# Fitting a nanobody to a Lachnospiraceae nucleotidyltransferase domain

The target is a nucleotidyltransferase domain-containing protein from Lachnospiraceae. Its site spans helix and strand, mixing charged side chains with nonpolar ones. A binder must cover the greasy surface without burying charges or hydrogen-bonding groups unpartnered. Every structure and binding effect here is computed by a predictive model rather than measured.

Target sequence: MTAQVSKIVENDFRKRLERVLYLIESYGIRYSEIGVFGSYARNDYVAASDIDLCIITDYRPGLKVSGSLREDAEELNVDIVWITPDSFQNSDSRFMTNIRKDYRRVA

Starting nanobody: QVQLVETGGGLVQAGGSLRLSCVASGGNEITLSIGWFRQAPGKERDFVAGISAVDGTTYYQDSVKGRFTISRDNAKNTVYLQMNSLKPEDTAVYYCKAAVLAEVPSSGSGGVWGRGTLVTVSS

Predicted structure:
Amino acid sequence: MTAQVSKIVENDFRKRLERVLYLIESYGIRYSEIGVFGSYARNDYVAASDIDLCIITDYRPGLKVSGSLREDAEELNVDIVWITPDSFQNSDSRFMTNIRKDYRRVA
Amino acid sequence: QVQLVETGGGLVQAGGSLRLSCVASGGNEITLSIGWFRQAPGKERDFVAGISAVDGTTYYQDSVKGRFTISRDNAKNTVYLQMNSLKPEDTAVYYCKAAVLAEVPSSGSGGVWGRGTLVTVSS
Repeated sequence: MTAQVSKIVENDFRKRLERVLYLIESYGIRYSEIGVFGSYARNDYVAASDIDLCIITDYRPGLKVSGSLREDAEELNVDIVWITPDSFQNSDSRFMTNIRKDYRRVA
Repeated sequence: QVQLVETGGGLVQAGGSLRLSCVASGGNEITLSIGWFRQAPGKERDFVAGISAVDGTTYYQDSVKGRFTISRDNAKNTVYLQMNSLKPEDTAVYYCKAAVLAEVPSSGSGGVWGRGTLVTVSS
């Protein structure tokens, strides 16, 4: 694996994340924080990996806005998960435990 | 760490123009993505415009498209917001925000906000 190929992939993922963050802002989505998890957050992703992104909020937008964001994010290979602050802090589910394990705040 | 200072706010008549500047200092690189937000009295901060550190792509809220232009001068570590055809509803404190997208595995990355500059548009 050459450093050139790895750097190109890193820049592509950074650009995808940046674009989704700007989209979230442009939609006026209210949130407590936004983070990544999964392989991107662990820095063990490959070129074909998705970015797993969670939006921590009590104010999930309606279906029109959330659907539009999902479509835009899917085009960028970013998977969005909506989580409440209470669930993020207090849920003992395996799903939530796995997210917290890798979690890295980006906004 | 990174510090942001906004300048260029003031009082202007409707239809007028202002240029805001956001000067970044104390950071490691000029590659930070910078966005402008505004907060009118009694409202939450709203996104206005942003410019990508990766490729220079610009983003605008619909209400300012065609009137506002964001640009960057890397030599001066400065991001500009040119505001034309100003309306009274543009009255707000304008903030710049820097996002740090570079990775540090053991620490989160949040945004860094400037202190704000007041823009008042009189009718």

Numbering is sequential along each chain, rather than by an antibody scheme. Each mutant is built from and compared with the parent sequence, the best design so far. Substitutions are always in the nanobody.

## S33Q

Ser33 in CDR1 hydrogen-bonds to target Glu18 and rests on target Tyr22. How does S33Q change affinity?

Prediction: It probably raises it greatly. Gln33 only grazes those residues, but the nanobody shifts: its Leu32 gains target Leu17 and Val106, and its Val54 gains target Arg14. This reseating may explain the improvement. S33Q joins the parent sequence.

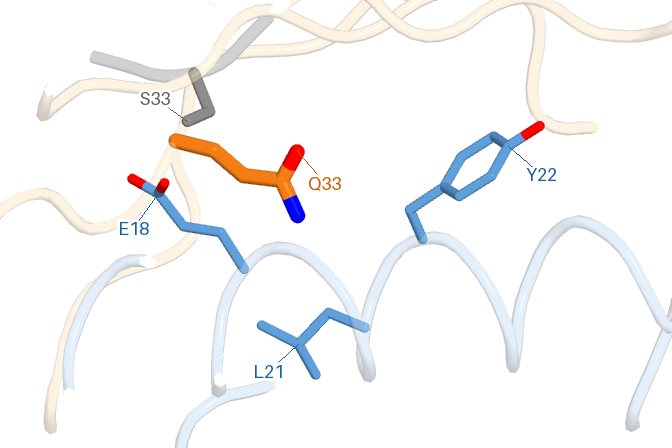
S33Q near target Glu18, Leu21 and Tyr22, with the old side chain gray, the new orange and the target blue. Dashes in these pictures mark polar contacts in a single prediction; the discussion ignores those that don't recur across predictions.

## G110S

Gly110 in CDR3 forms a backbone-to-backbone hydrogen bond with target Ala107. Would G110S bind more weakly or more strongly?

Prediction: Much more weakly, most likely. The pose shifts and that bond disappears, as do the Leu32 contact with target Val106 and the Ala102 backbone bond to target Arg105. Pairing here may require glycine's backbone freedom.

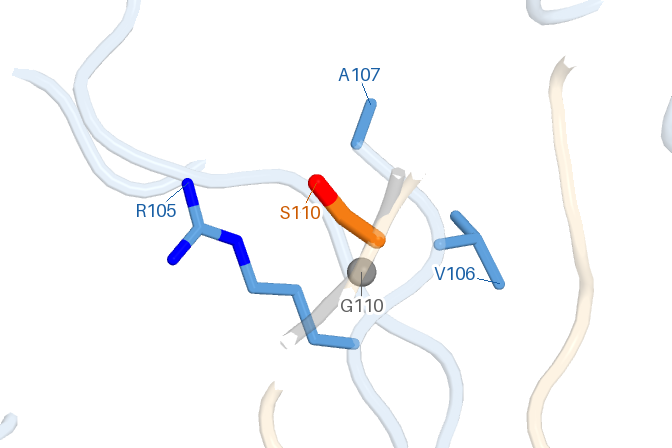
G110S beside target Arg105, Val106 and Ala107.

## S52R and S109T

Ser52 in CDR2 hydrogen-bonds to target Glu18, while Ser109 in CDR3 brushes target Arg105. What binding outcome is expected from S52R with S109T?

Prediction: Likely severe impairment. The model cannot place this mutant reliably. Arginine may be too bulky, and repelled by target Arg14 and Lys15, but either substitution could be responsible.

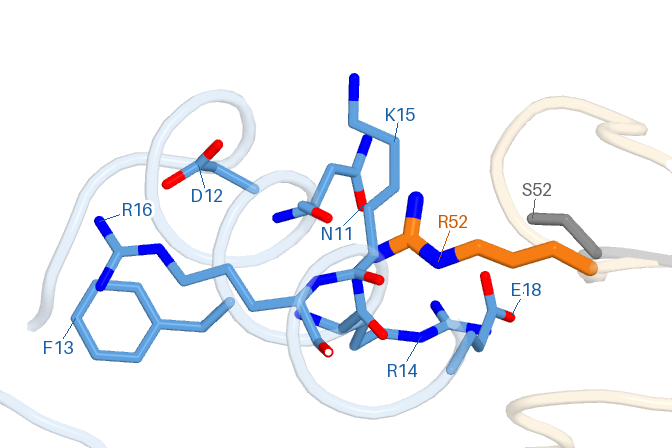
S52R overlaid on the parent pose, near target Arg14, Lys15 and Glu18.

## L32R

Leu32 in CDR1 lies against target Arg14, Leu17 and Val106. Assume L32R is introduced: does binding drop?

Prediction: Yes, steeply. No dependable binding mode emerges, plausibly because a positive charge enters a nonpolar patch beside another arginine.

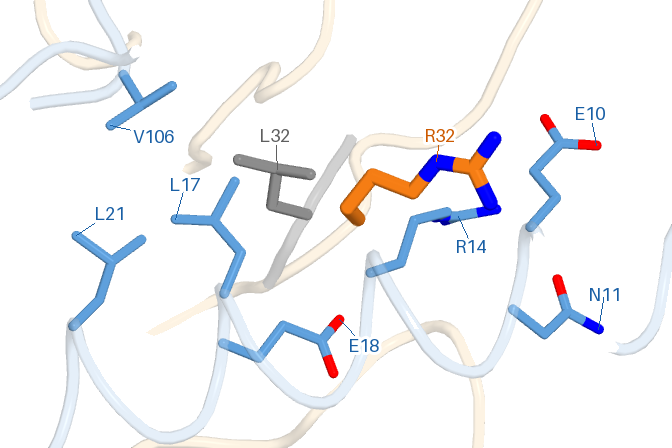
L32R overlaid on the parent pose, near target Arg14, Leu17 and Val106.

## P105I

Pro105 in CDR3 skims target Lys101 and Tyr103. How does P105I change affinity?

Prediction: It probably lowers it greatly. Ile105 packs against target Asp102, which does not explain the loss. Proline's ring may help hold the loop in shape.

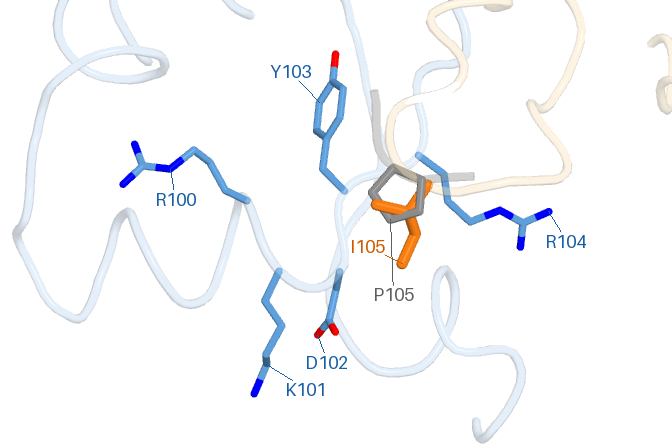
P105I near target Lys101, Asp102 and Tyr103.

## Y59R and P105V

Tyr59 in CDR2 packs against target Arg19 and Tyr22, and Pro105 skims target Lys101 and Tyr103. Would Y59R with P105V bind more weakly or more strongly?

Prediction: Far more weakly, most likely, with no trustworthy placement. Repulsion from target Arg19 and loss of the proline are both plausible causes.

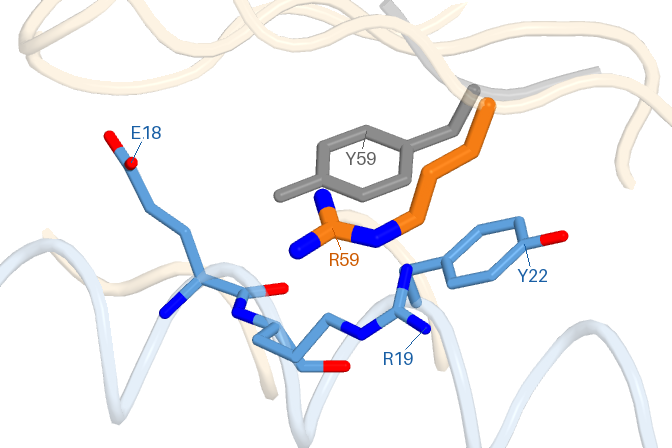
Y59R overlaid on the parent pose, near target Glu18, Arg19 and Tyr22.

## G110D

Gly110 pairs with the backbone of target Ala107, near target Arg105. What outcome is expected from G110D?

Prediction: Likely impaired binding. Asp110 only grazes the arginine, and the backbone bond goes. The nanobody shifts, drawing Leu32 off target Leu17 and Val106, and Leu101 off target Arg104. An opposite charge apparently cannot replace the pairing.

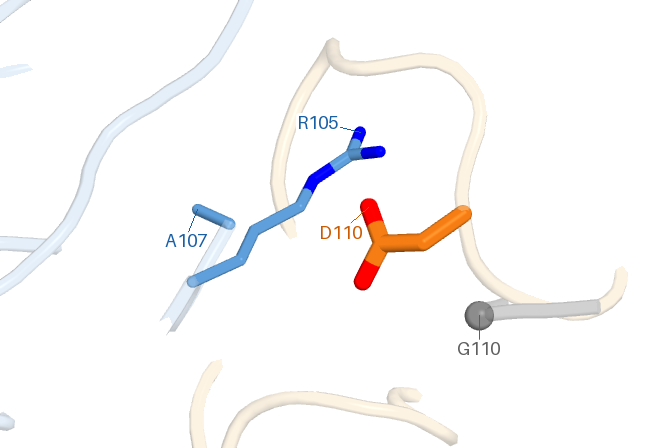
G110D near target Arg105 and Ala107, with the parent overlaid on the mutant's pose.

## G110W

Gly110 meets target Ala107 through backbone alone. Assume G110W is introduced: does binding drop?

Prediction: Yes, it falls. Trp110 spreads over target Arg105, Val106 and Ala107, and the nanobody gains contacts with target Tyr22. Yet backbone pairing is lost at its positions 110 and 102, and extra packing seems insufficient compensation.

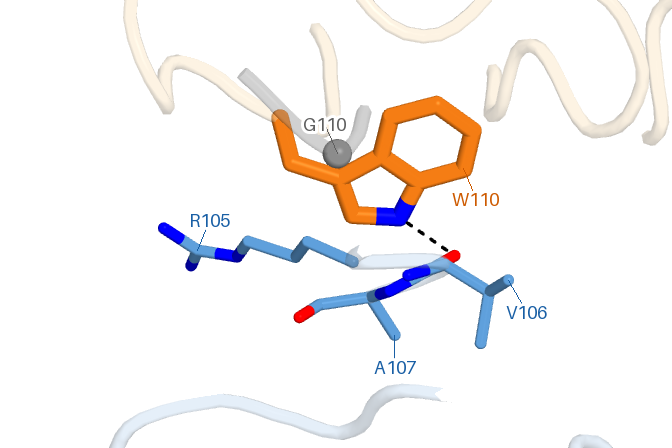
G110W beside target Arg105, Val106 and Ala107.

## L32K and Y59D

Leu32 touches target Arg14, Leu17 and Val106, while Tyr59 touches target Arg19 and Tyr22. How do L32K and Y59D together change affinity?

Prediction: They probably lower it sharply. The nanobody sits differently, and neither new residue keeps a stable contact. Two packing side chains become charged at once, so their effects cannot be separated.

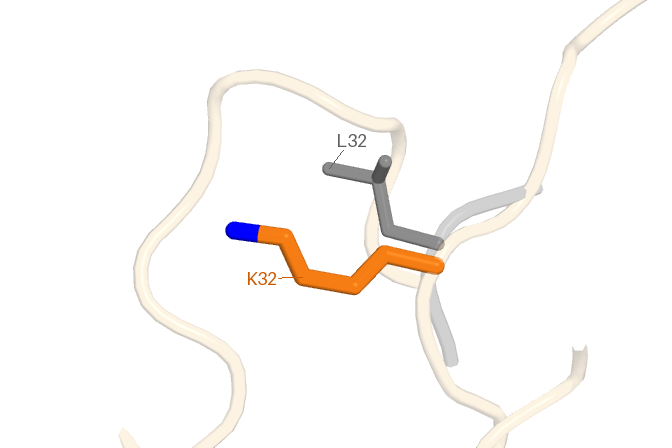
L32K with the parent overlaid on the mutant's pose, and no target residue near enough to draw.

## A102G

Ala102 in CDR3 packs against target Arg104 and hydrogen-bonds through its backbone to target Arg104 and Arg105. Would A102G bind more weakly or more strongly?

Prediction: More weakly, most likely. Gly102 retains only the bond to Arg104. Removing the methyl group sacrifices packing and probably loosens the backbone.

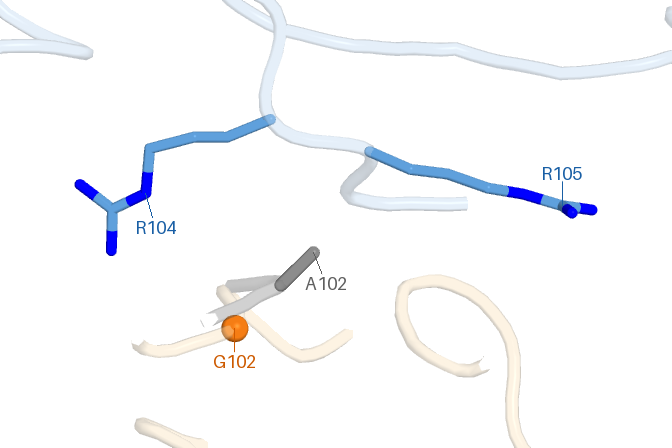
A102G beside target Arg104 and Arg105.

## T31Y and A53H

The backbone of Thr31 in CDR1 hydrogen-bonds to target Arg14, and Ala53 in CDR2 brushes target Arg14 and Glu18. What outcome is expected from T31Y with A53H?

Prediction: Likely impaired binding. Both larger residues keep the same contacts, leaving the decline unexplained.

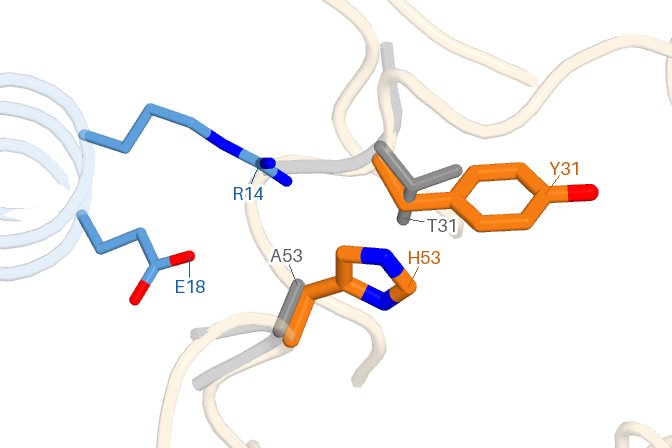
T31Y and A53H near target Arg14 and Glu18.

## G110F

Gly110 holds its backbone bond to target Ala107. Assume G110F is introduced: does binding drop?

Prediction: Yes, heavily, and the mutant's position is uncertain. Small, acidic and aromatic replacements all fare worse, suggesting that this spot suits having no side chain.

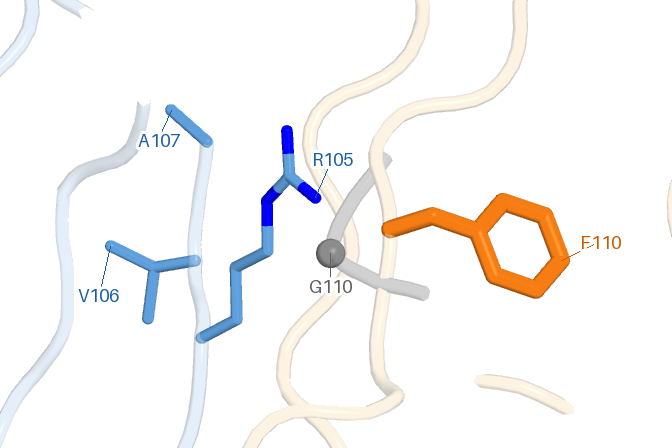
G110F beside target Arg105, Val106 and Ala107.

## V54P and A99S

Val54 in CDR2 packs against target Asn11, Arg14 and Lys15, while Ala99 in CDR3 grazes target Leu21 and Val106. How do V54P and A99S together change affinity?

Prediction: They probably lower it greatly. Pro54 keeps only Arg14, and Ser99 has no lasting contact. The pose shifts, parting Phe37 from target Glu25 and breaking the Ala102 bond to target Arg105. Proline may distort CDR2, though neither substitution is isolated.

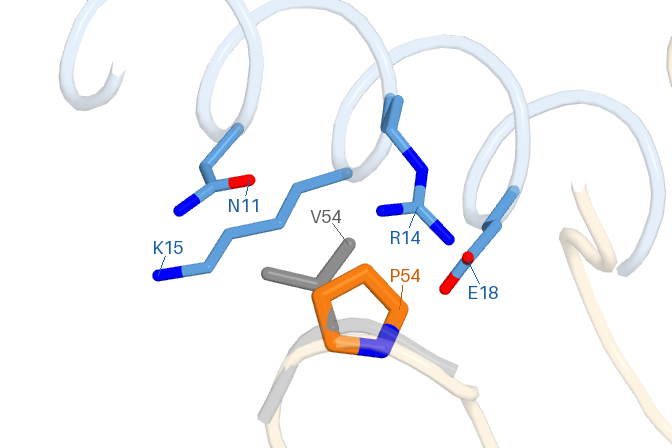
V54P near target Asn11, Arg14, Lys15 and Glu18.

## Y59L

Tyr59 covers target Arg19 and Tyr22. Would Y59L bind more weakly or more strongly?

Prediction: More weakly, most likely. Leu59 reaches only Tyr22, and the Ala102 bond to target Arg105 also goes. A flat aromatic ring probably spans both side chains better.

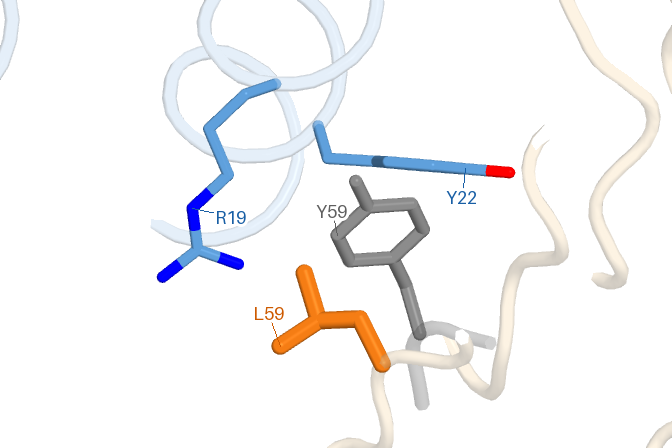
Y59L beside target Arg19 and Tyr22.

## D55E

Asp55 in CDR2 forms a salt bridge with target Lys15. What outcome is expected from D55E?

Prediction: Likely impaired binding. Glu55 bridges both target Lys15 and Arg19, and contacts appear elsewhere, so the visible interactions do not explain the result. Exposed salt bridges often earn little, because water competes for the charges.

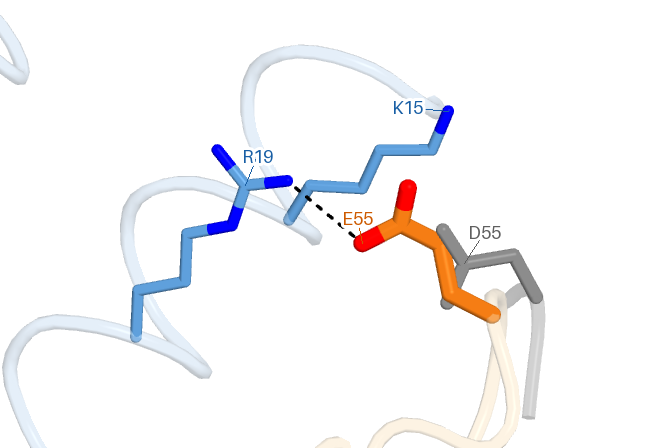
D55E beside target Lys15 and Arg19.

## V54G

Val54 nestles against target Asn11, Arg14 and Lys15. Assume V54G is introduced: does binding drop?

Prediction: Yes, it declines. Gly54 gives up that packing and merely brushes target Glu18. Valine probably helps by covering the hydrocarbon stems of those side chains.

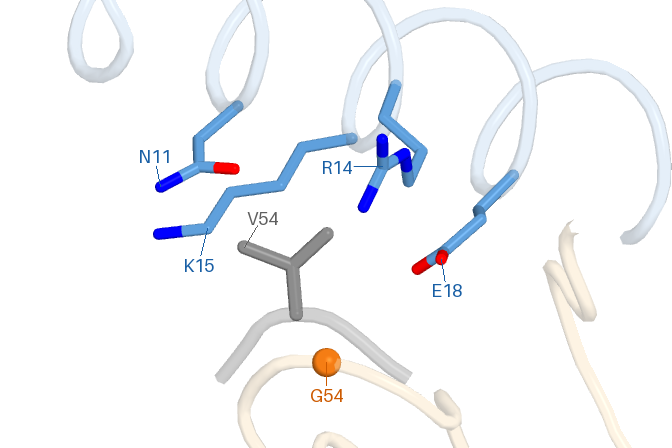
V54G near target Asn11, Arg14, Lys15 and Glu18.

## G50V and A99N

Gly50 in CDR2 has no lasting target contact, and Ala99 grazes target Leu21 and Val106. How do G50V and A99N together change affinity?

Prediction: They probably raise it greatly. Val50 stays clear of the target, while Asn99 packs against target Leu21. Nanobody Ser106 gains a backbone bond to target Arg105 and Ser107 meets target Tyr103, although Val54 leaves target Lys15. CDR3 may be better seated, but neither substitution can take sole credit. Both join the parent sequence.

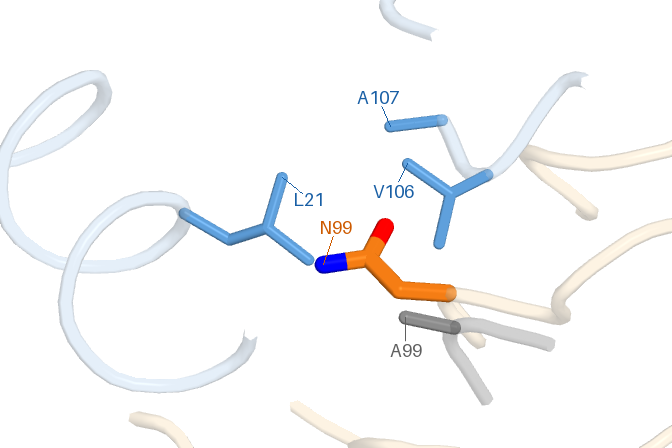
A99N near target Leu21, Val106 and Ala107.

## Q33K

Gln33 now packs against target Glu18 and hydrogen-bonds to its backbone. Would Q33K bind more weakly or more strongly?

Prediction: Much more weakly, most likely, with no reliable pose. Despite the neighboring acid, this spot may suit a neutral amide better than a charge that is costly to bury.

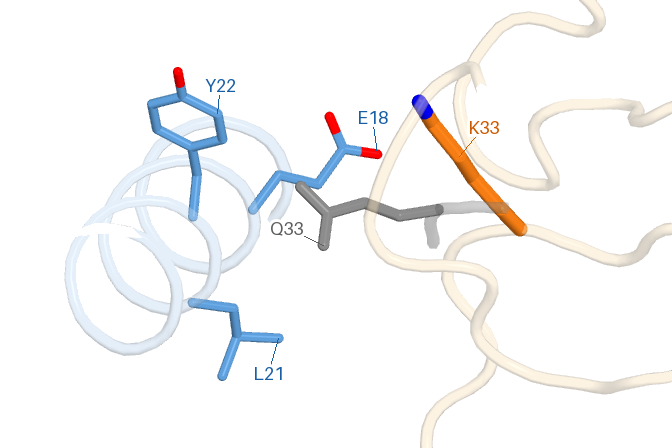
Q33K near target Glu18, Leu21 and Tyr22.

## S109G

Ser109 lightly touches target Arg105. What outcome is expected from S109G?

Prediction: Likely improved binding. Gly109 still only grazes that arginine. Asp55 gains a salt bridge to target Arg14, while Asn99 leaves target Leu21 and Ser106 loses its backbone bonds to target Tyr103 and Arg105. These exchanges offer no clear explanation, though glycine may relieve loop strain. S109G is kept.

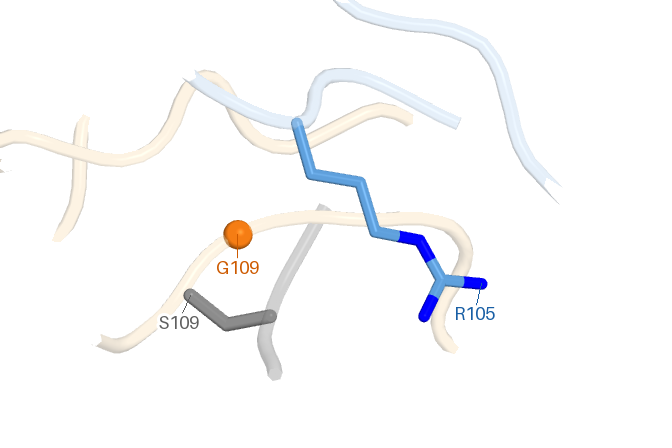
S109G beside target Arg105.

## What this target wants

The best design carries S33Q, G50V, A99N and S109G. It is predicted to bind far better than the start, with a confidently modelled interface.

Final nanobody: QVQLVETGGGLVQAGGSLRLSCVASGGNEITLQIGWFRQAPGKERDFVAVISAVDGTTYYQDSVKGRFTISRDNAKNTVYLQMNSLKPEDTAVYYCKANVLAEVPSSGGGGVWGRGTLVTVSS

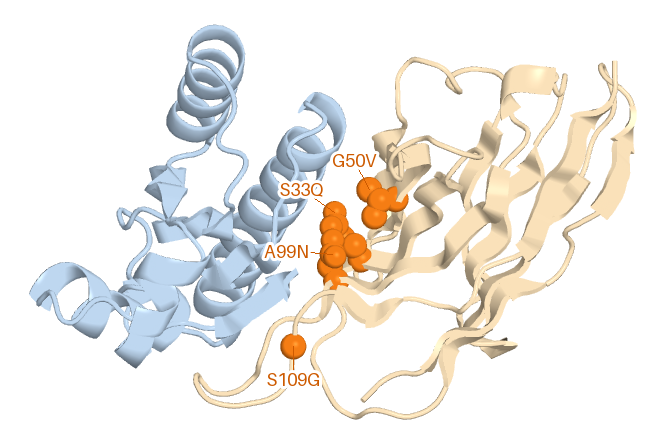
The final complex, with the target pale blue, the nanobody pale orange and the changed side chains as orange spheres.

Along the target helix, the predictions favor nonpolar Leu32 against target Leu17 and nearby Val106, Val54 against target Arg14, and aromatic Tyr59 across target Arg19 and Tyr22. Neutral Gln33 and Ser52 hydrogen-bond to target Glu18, and the shorter acid is preferred at nanobody position 55. Nanobody Phe37, Phe47 and Lys97 meet target Glu25, and Glu44 pairs with target Arg30, though these four are never varied.

Along the target strand, the predictions favor backbone pairing, with nanobody Val100 bonded to target Val106 and Ala102 to target Arg105. They also favor Pro105, Gly109 and Gly110 in that loop, and Val50 with Asn99 as a pair. They disfavor positive charge at nanobody positions 32 and 33, stripping the side chain from 54 or 102, and every side chain tried at 110, even one that adds contacts.